Side-chain substitutions in an antibody Fv designed against a Chlamydia dUTPase

The target is deoxyuridine 5'-triphosphate nucleotidohydrolase from Chlamydia trachomatis serovar L2b.

Target sequence: MKFFCKLESGSSLPEYATSGASGADVRANINEPIAILPGQRALIPTGISVEIPHGYEIQVRSRSGLASKYGVIVLQSPGTVDADYRGEIRVILANLGEATFIVEPGMRIAQLVVAKVEQVSFVETQEELTATARGTGGFGHTGEC

Starting Fv, numbered sequentially along each chain: VH: QVQLQESGPGLVKPSETLSLTCTVSGFSRKFNALHWVRQAPGKGLEWLGVIVSKELIVYNTPFTSRLTISVDTSKNQFSLKLSSVTAADTAVYYCARLDEQTIDHWGQGTLVTVSS VL: EIVLTQSPDFQSVTPKEKVTITCRASQSVSIHLHWYQQKPDQSPKLLIKHATESVSGIPSRFSGSGSGTDFTLTINSLEAEDAATYYCQQGVTLSATFGQGTKLEIK

In silico complex, binder last:
């Protein structure tokens, strides 16, 4: 399956690091480094626009290495790129860490995960919902052992 | 393979301005964030400043009145100017690249001697 | 201002011995502490990044440990070529502050 991309000058295609990777890495398309101080955020362009087929979305997710080492995450995570969006994918990076984080030109800043999506009709009912074993249990209600 | 090369005069007279350049090559990055570090003979490393972007430059506090760091992006060339030098400014001067939040590549260094 | 204090300033060492060098930060730097080696008449070289992370091309006898304020560089079986000065450096701020250095000499 192929998703067609438009690339601005200086950008590159998303890349899967391994054959088993769930997300493709995306790089910052910036001319100069951007410093993100602890507690701050920045909007980082990628230079990539994607033609997403109907029935799919692209999720913008954090890179685990940036999160674990630096506390740097995608603020809107997962970001949602809808099938009818044709604009540039931009990444909101937030710094929850202790150190100033430098985003460098060409740095891998996020990963893109392709997912199938369904749109449904939500319909109000006045009747009892069907019973399940879980019922109204949530947030670890069933226990952990 | 990233290469950094410092250049400039090896001898500077007291009270004059020390002027150095650092050329970055062997890498296709649009902009390199760069530290300047010096080392007096027999002494430790002393951080002078960093240029992160054309609009974000941070100097070590003792040098704020004498030090200017700049870049010419068309030449991928960084400059350091230290005014009103004394013998205490005699040192090997290094440029060093910031990459992945660390200093990963250092130039060979250039010795600058301040003497009458 | 973050101050890094290394110990010892100088150590005379015998080949094959295990050597430890410490770095203490005046305030927490989390994992953002890096180690450099400088051999005589050479530029510094990155040895260990982020307290414990190995660097490509560095012999496995070099390792780092610690977090927060107390950090250690370990050379597990010293070789003659390891005679050098070792520096720690904090990466929390844009100011690349260095420790005063630890010089190792071979007996």
């Amino acid at each position: 399956m192929k998703f067609f991309c438009k690339l601005e000058s200086g950008s590159s295609l998303p890349e899967y690091a391994t054959s088993g990777a769930s997300g493709a890495d995306v790089r910052a398309n910036i001319n100069e480094p951007i410093a993100i101080l602890p507690g701050q955020r920045a909007l980082i362009p990628t230079g990539i626009s994607v033609e997403i087929p109907h029935g799919y979305e692209i999720q913008v997710r954090s890179r685990s290495g940036l999160a674990s080492k630096y506390g740097v995450i995608v603020l809107q995570s997962p970001g949602t790129v809808d099938a009818d969006y044709r604009g540039e994918i931009r990444v909101i990076l937030a710094n929850l860490g202790e150190a100033t984080f430098i985003v460098e030109p060409g740095m891998r800043i996020a990963q893109l995960v392709v997912a199938k999506v369904e749109q449904v009709s939500f319909v109000e009912t006045q009747e009892e919902l069907t019973a399940t074993a879980r019922g109204t249990g949530g947030f670890g209600h069933t226990g952990e052992c | 393979q990233v290469q950094l090369q410092e250049s400039g005069p090896g001898l500077v007279k007291p009270s004059e301005t020390l002027s150095l350049t650092c050329t970055v090559s062997g890498f296709s990055r649009k902009f390199n964030a760069l530290h300047w570090v010096r080392q007096a003979p027999g002494k430790g490393l002393e951080w002078l400043g960093v240029i992160v972007s054309k609009e974000l430059i941070v100097y070590n506090t003792p040098f704020t009145s004498r030090l200017t760091i700049s870049v010419d992006t068309s030449k991928n060339q960084f400059s350091l100017k230290l005014s009103s030098v004394t013998a205490a400014d005699t040192a090997v001067y290094y440029c060093a690249r910031l990459d992945e939040q660390t200093i990963d590549h250092w130039g060979q260094g250039t010795l600058v001697t301040v003497s009458s | 201002e973050i101050v890094l204090t290394q110990s010892p300033d100088f150590q005379s060492v015998t080949p094959k011995e295990k050597v430890t060098i410490t770095c203490r930060a005046s305030q927490s730097v989390s994992i953002h502490l890096h180690w450099y080696q400088q051999k005589p008449d050479q530029s510094p070289k990155l040895l260990i990044k982020h307290a414990t992370e190995s660097v490509s091309g560095i012999p496995s006898r070099f390792s780092g440990s610690g977090s927060g304020t107390d950090f250690t560089l370990t050379i597990n079986s010293l070789e003659a070529e390891d005679a050098a000065t070792y520096y720690c450096q904090q990466g929390v701020t844009l100011s690349a502050t260095f420790g005063q250095g630890t010089k190792l000499e071979i007996k």

All structures and outcomes here are computed predictions, not measurements, and real binding may differ.

The first variant changes heavy-chain alanine 33, which grazes target Pro33 from CDR-H1, to phenylalanine. It ranks lower, so the starting design remains the template. The ring packs on target Pro33 and Ile102, but heavy-chain Glu100 loses a backbone hydrogen bond to target Glu104, suggesting that the bulk unsettles other contacts.

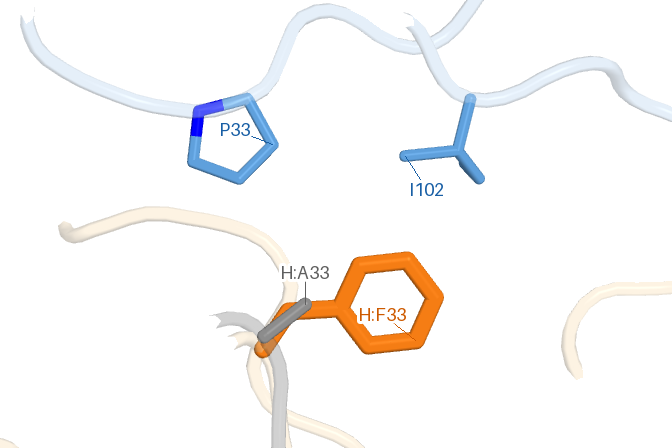
Heavy-chain alanine 33 to phenylalanine, with the old side chain gray, the new one orange, and target Pro33 and Ile102 blue. The close-ups each come from a single predicted structure, whose polar contacts are dashed; the description keeps to bonds found in a majority of the models.

Heavy-chain glutamine 101 to valine comes with light-chain serine 30 to threonine. The glutamine, in CDR-H3, lies against target Tyr70, Phe101 and Ile102 and hydrogen bonds to the Ile102 backbone; the serine touches target Glu98. The predicted loss is large. Threonine keeps its contact, whereas valine, short and nonpolar, loses both interactions with Ile102, a plausible cause.

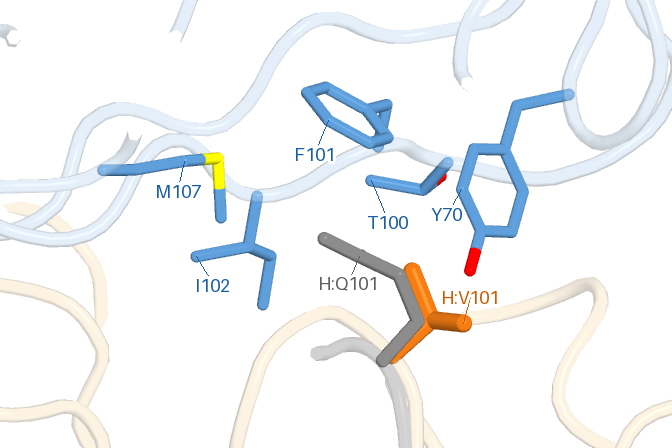
Heavy-chain glutamine 101 to valine, beside target Tyr70, Phe101 and Ile102.

Next, heavy-chain arginine 29 to lysine and lysine 30 to leucine accompany glutamine 101 to tyrosine. The arginine forms a salt bridge with target Glu104, while Lys30 hydrogen bonds to target Asn29 and Asn31 and touches Pro105. This variant ranks far lower. Its placement on the target is uncertain, so no single substitution can be blamed.

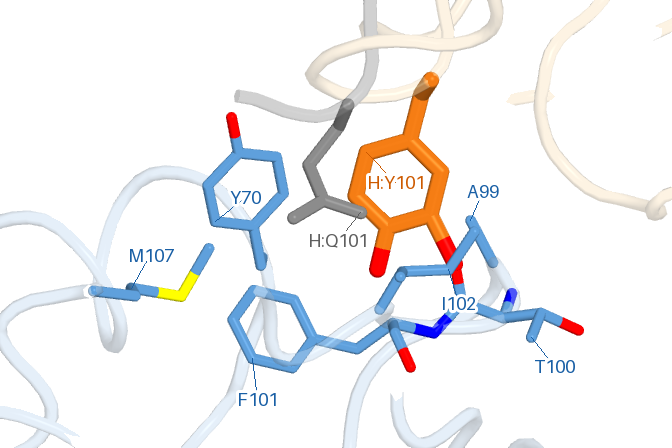
Heavy-chain glutamine 101 to tyrosine, with target Tyr70, Phe101 and Ile102.

Heavy-chain glutamine 101 to methionine, made alone, replaces the amide that bonds to target Ile102. Predicted affinity is about unchanged, and the template stays. Methionine loses that bond but rests on target Thr100 and Ile102, while heavy-chain Glu100 gains a salt bridge to target Lys69. A flexible, unbranched side chain may permit such compensation.

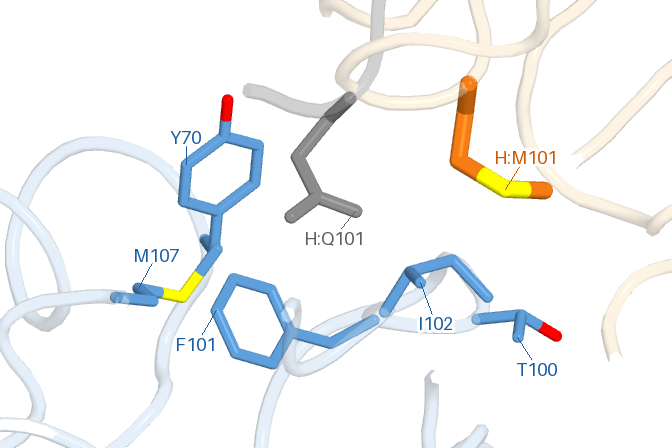
Heavy-chain glutamine 101 to methionine, near target Tyr70, Thr100 and Ile102.

Heavy-chain lysine 30 to serine shortens the CDR-H1 residue that reaches target Asn29, Asn31 and Pro105. The substitution is expected to enhance affinity and enters the template. Serine only brushes Asn31, so the contacts do not explain the gain. Perhaps holding a long, charged side chain there costs more than its bonds return.

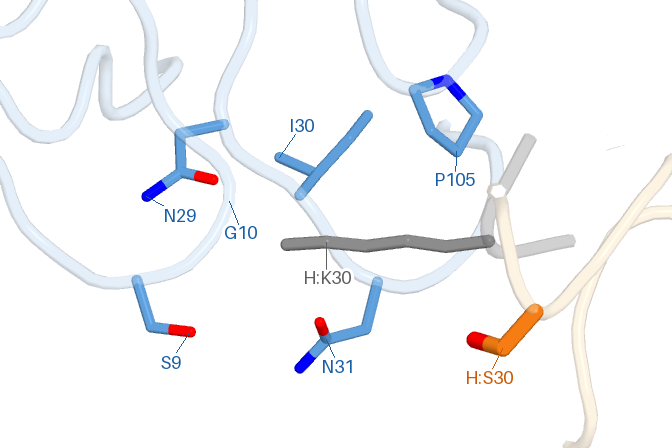
Heavy-chain lysine 30 to serine, beside target Asn29, Asn31 and Pro105.

Heavy-chain glutamine 101 to leucine is paired with light-chain isoleucine 31 to glutamate. The glutamine still holds target Tyr70, Phe101 and Ile102, and the isoleucine just reaches target Lys69. A large predicted loss follows. Leucine packs only on target Thr100, and glutamate finds no lasting partner. Losing the glutamine's contacts probably matters, though the two effects cannot be separated.

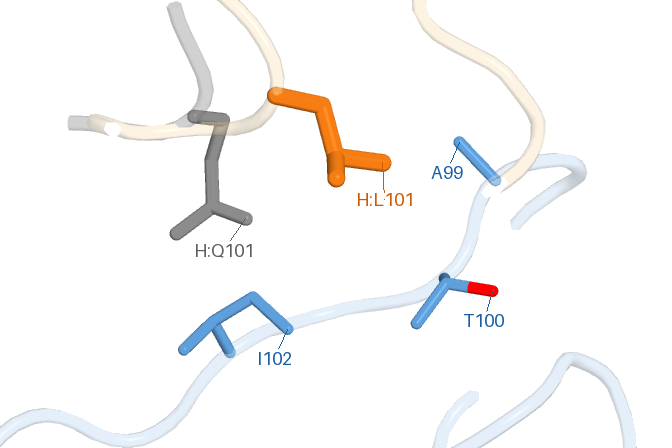
Heavy-chain glutamine 101 to leucine, near target Thr100 and Ile102, with the old binder laid onto the new pose.

Another variant combines heavy-chain alanine 33 to threonine and glutamate 100 to isoleucine with light-chain glutamate 53 to tryptophan. The first two lightly touch target Pro33 and Tyr70, respectively, and the third forms a salt bridge with target Lys69. It ranks about level and is not kept. Threonine hydrogen bonds to target Glu104, isoleucine packs on Tyr70, and tryptophan lies against Lys69. These additions may merely offset the salt bridge and other lost contacts.

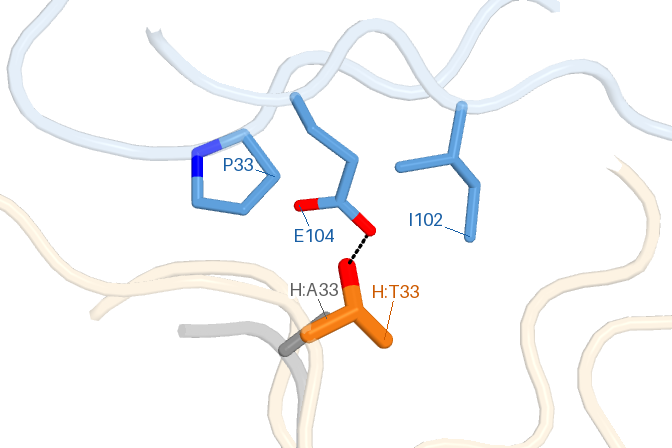
Heavy-chain alanine 33 to threonine, with target Pro33, Ile102 and Glu104.

In CDR-H1, heavy-chain phenylalanine 31 to serine joins asparagine 32 to alanine. The ring covers target Glu32 and Pro33, while the asparagine grazes Pro33. Expected affinity hardly moves, leaving the template as it is. Both new residues make only glancing contact, but heavy-chain Val52 now meets target Ile102. The ring appears dispensable.

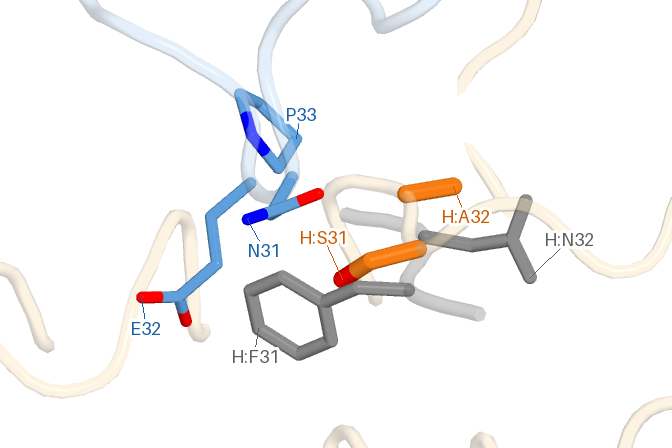
Heavy-chain phenylalanine 31 to serine and asparagine 32 to alanine, beside target Asn31, Glu32 and Pro33.

Light-chain histidine 32 to methionine alters a CDR-L1 residue resting on target Ala99. This is expected to reduce affinity sharply. Methionine touches both Ala99 and target Tyr70, yet light-chain His50 loses its hydrogen bond to Tyr70. The compact, polar ring may support its neighbors in a way that a flexible chain cannot.

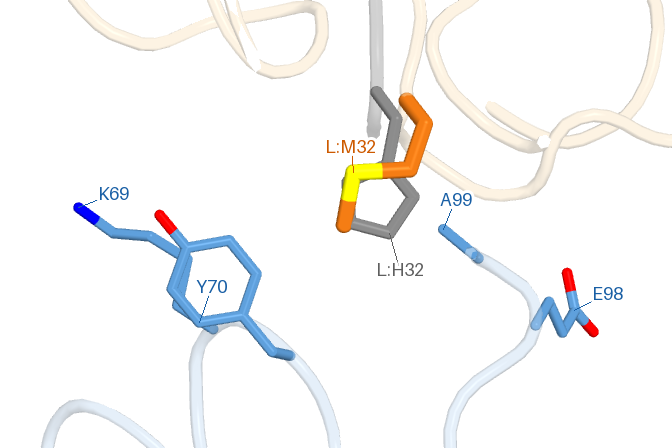
Light-chain histidine 32 to methionine, near target Tyr70, Glu98 and Ala99.

Light-chain histidine 32 to asparagine puts a small amide at the same contact with target Ala99. The variant ranks far lower, and no reliable binding arrangement emerges. Taken with methionine, this suggests that neither polarity nor packing alone replaces the histidine ring.

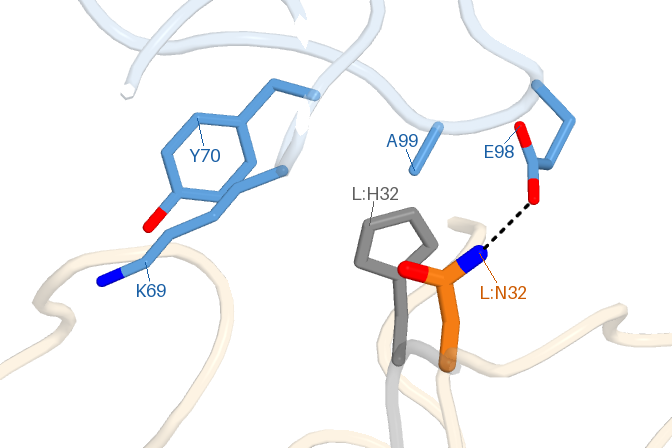
Light-chain histidine 32 to asparagine, with target Tyr70, Glu98 and Ala99.

Heavy-chain arginine 29 to phenylalanine, serine 53 to asparagine and glutamine 101 to isoleucine arrive together. In the template, the arginine touches target Pro105, the serine meets target Glu32, and the glutamine bonds to target Ile102. Predicted affinity falls steeply, and the complex is too uncertain to read. Isoleucine branches like valine and may fit poorly, but the other substitutions could contribute.

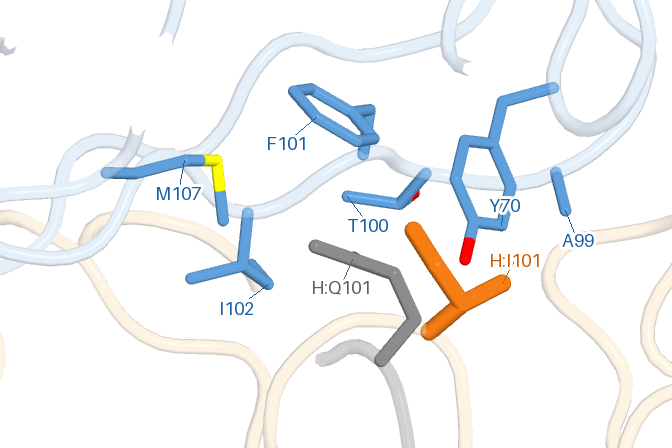
Heavy-chain glutamine 101 to isoleucine, with target Tyr70, Phe101 and Ile102.

Heavy-chain alanine 33 to tryptophan and glutamine 101 to glutamate alter the light contact with target Pro33 and the bond to target Ile102. The result is a large predicted loss, without a dependable pose. Tryptophan may crowd its site, and glutamate, although shaped like glutamine, brings charge to a largely nonpolar patch and lacks the amide's hydrogen bond donor.

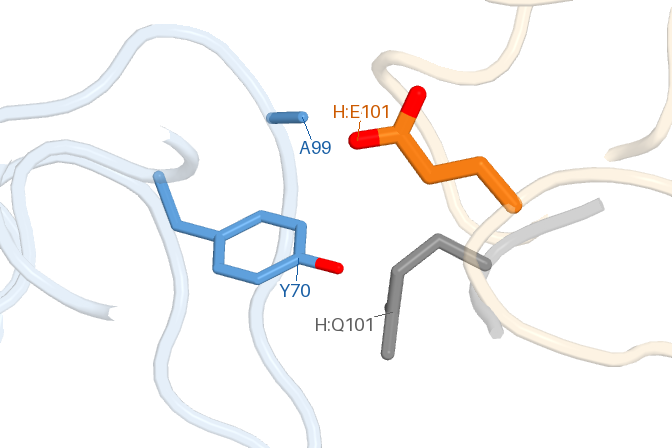
Heavy-chain glutamine 101 to glutamate, near target Tyr70 and Ala99, with the old binder laid onto the new pose.

Heavy-chain asparagine 32 to alanine returns, now with light-chain valine 92 to lysine in CDR-L3. The asparagine skims target Pro33; the valine touches target Ala99 and shares a backbone hydrogen bond with Thr100. The pair ranks higher, and both substitutions join the template. Alanine still only skims Pro33, while lysine keeps valine's contacts and adds packing on target Glu98. A positive side chain plausibly suits that acidic neighbor, although neither substitution is tested alone.

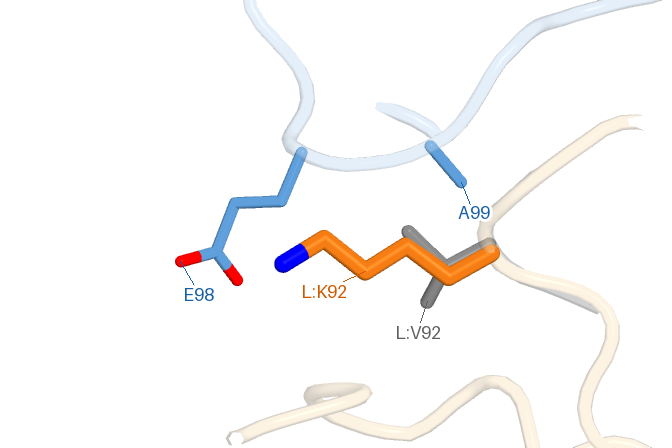
Light-chain valine 92 to lysine, beside target Glu98 and Ala99.

Heavy-chain phenylalanine 31 to serine is now combined with aspartate 99 to histidine. The ring lies on target Glu32 and Pro33, and the CDR-H3 aspartate sits near the like-charged target Glu104. There is no clear predicted change, so neither is adopted. Histidine hydrogen bonds to Glu104, but serine makes little contact and heavy-chain Arg29 approaches target Arg27. One repulsion may have replaced another.

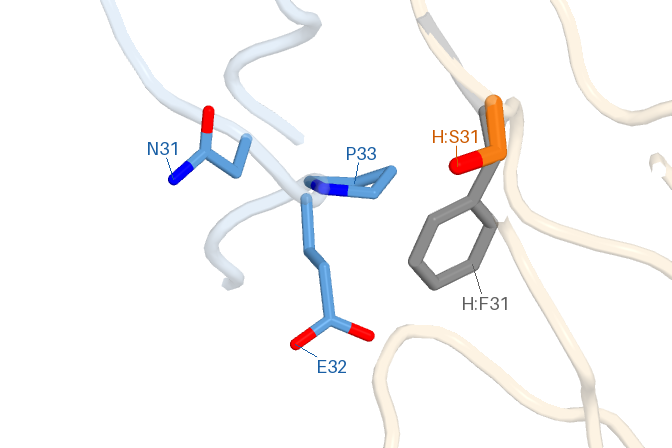
Heavy-chain phenylalanine 31 to serine, near target Asn31, Glu32 and Pro33.

The same two substitutions are then joined by heavy-chain arginine 29 to valine, at a position with no stable target contact in the template. A slight predicted gain carries all three forward. Histidine again bonds to target Glu104, serine settles against target Pro105, and valine has no steady partner. Only valine distinguishes this variant from the preceding one, so it may help by avoiding repulsion from target Arg27.

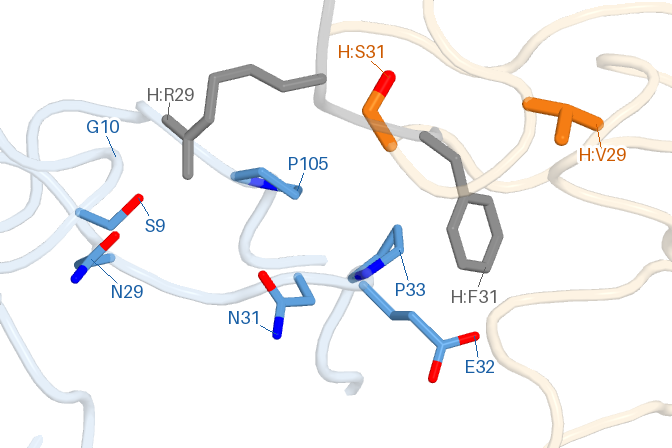
Heavy-chain phenylalanine 31 to serine and arginine 29 to valine, with target Asn31, Glu32, Pro33 and Pro105.

Heavy-chain valine 52 to tyrosine, histidine 99 to arginine and glutamine 101 to tryptophan enlarge residues that contact target Pro33, Glu104 and the patch around Ile102, respectively. The variant ranks far lower. Tyrosine meets Ile102, arginine forms a salt bridge with Glu104, and tryptophan covers the glutamine's patch but bonds to the target Thr100 backbone instead. Contacts elsewhere with target Glu32, Tyr70 and Ile102 disappear, suggesting that the combined bulk disturbs the fit.

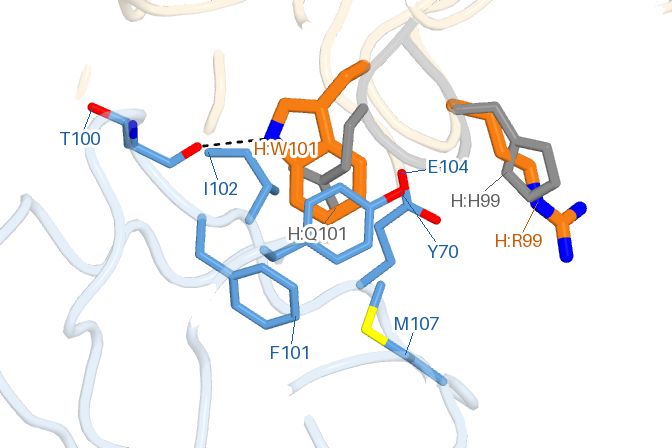
Heavy-chain glutamine 101 to tryptophan and histidine 99 to arginine, beside target Tyr70, Thr100, Ile102 and Glu104.

The best design overall carries heavy-chain Val29, Ser30, Ser31, Ala32 and His99 with light-chain Lys92. It ranks far higher than the start, and its interface is predicted with confidence.

Its sequence is: VH: QVQLQESGPGLVKPSETLSLTCTVSGFSVSSAALHWVRQAPGKGLEWLGVIVSKELIVYNTPFTSRLTISVDTSKNQFSLKLSSVTAADTAVYYCARLHEQTIDHWGQGTLVTVSS VL: EIVLTQSPDFQSVTPKEKVTITCRASQSVSIHLHWYQQKPDQSPKLLIKHATESVSGIPSRFSGSGSGTDFTLTINSLEAEDAATYYCQQGKTLSATFGQGTKLEIK

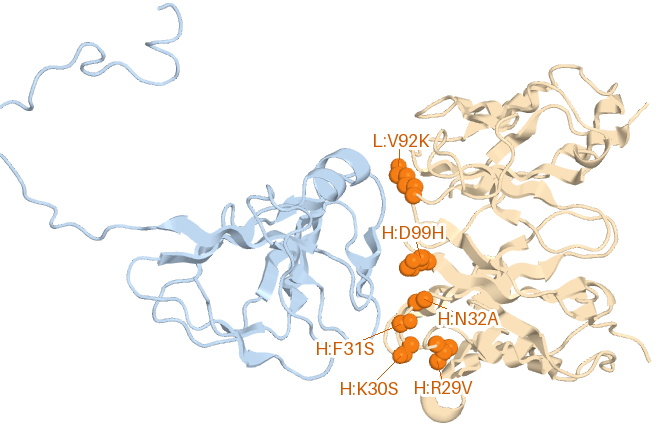
The whole final complex, with the target pale blue, the binder pale orange and side chains that differ from the start as orange spheres.

Against this target, the predictions favor heavy-chain Gln101 lying across target Tyr70, Phe101 and Ile102 and bonding to the backbone. Only methionine matches it; every variant with a branched, aromatic or acidic replacement ranks far lower, though each includes other substitutions. They also favor light-chain His32 against target Tyr70 and Ala99, where methionine and asparagine are both costly. Around these, the best design keeps light-chain His50 and Glu53 at target Lys69, and heavy-chain residues 52 to 54 at target Glu32 and Pro33.

Near the target's acidic residues, the preferred designs offer a positive or hydrogen-bonding partner: light-chain Lys92 by Glu98 and heavy-chain His99 by Glu104. Across heavy-chain positions 29 to 33, they use small, uncharged side chains. The predictions argue against like charges close together, and against large rings that add local contact while disturbing the rest of the interface.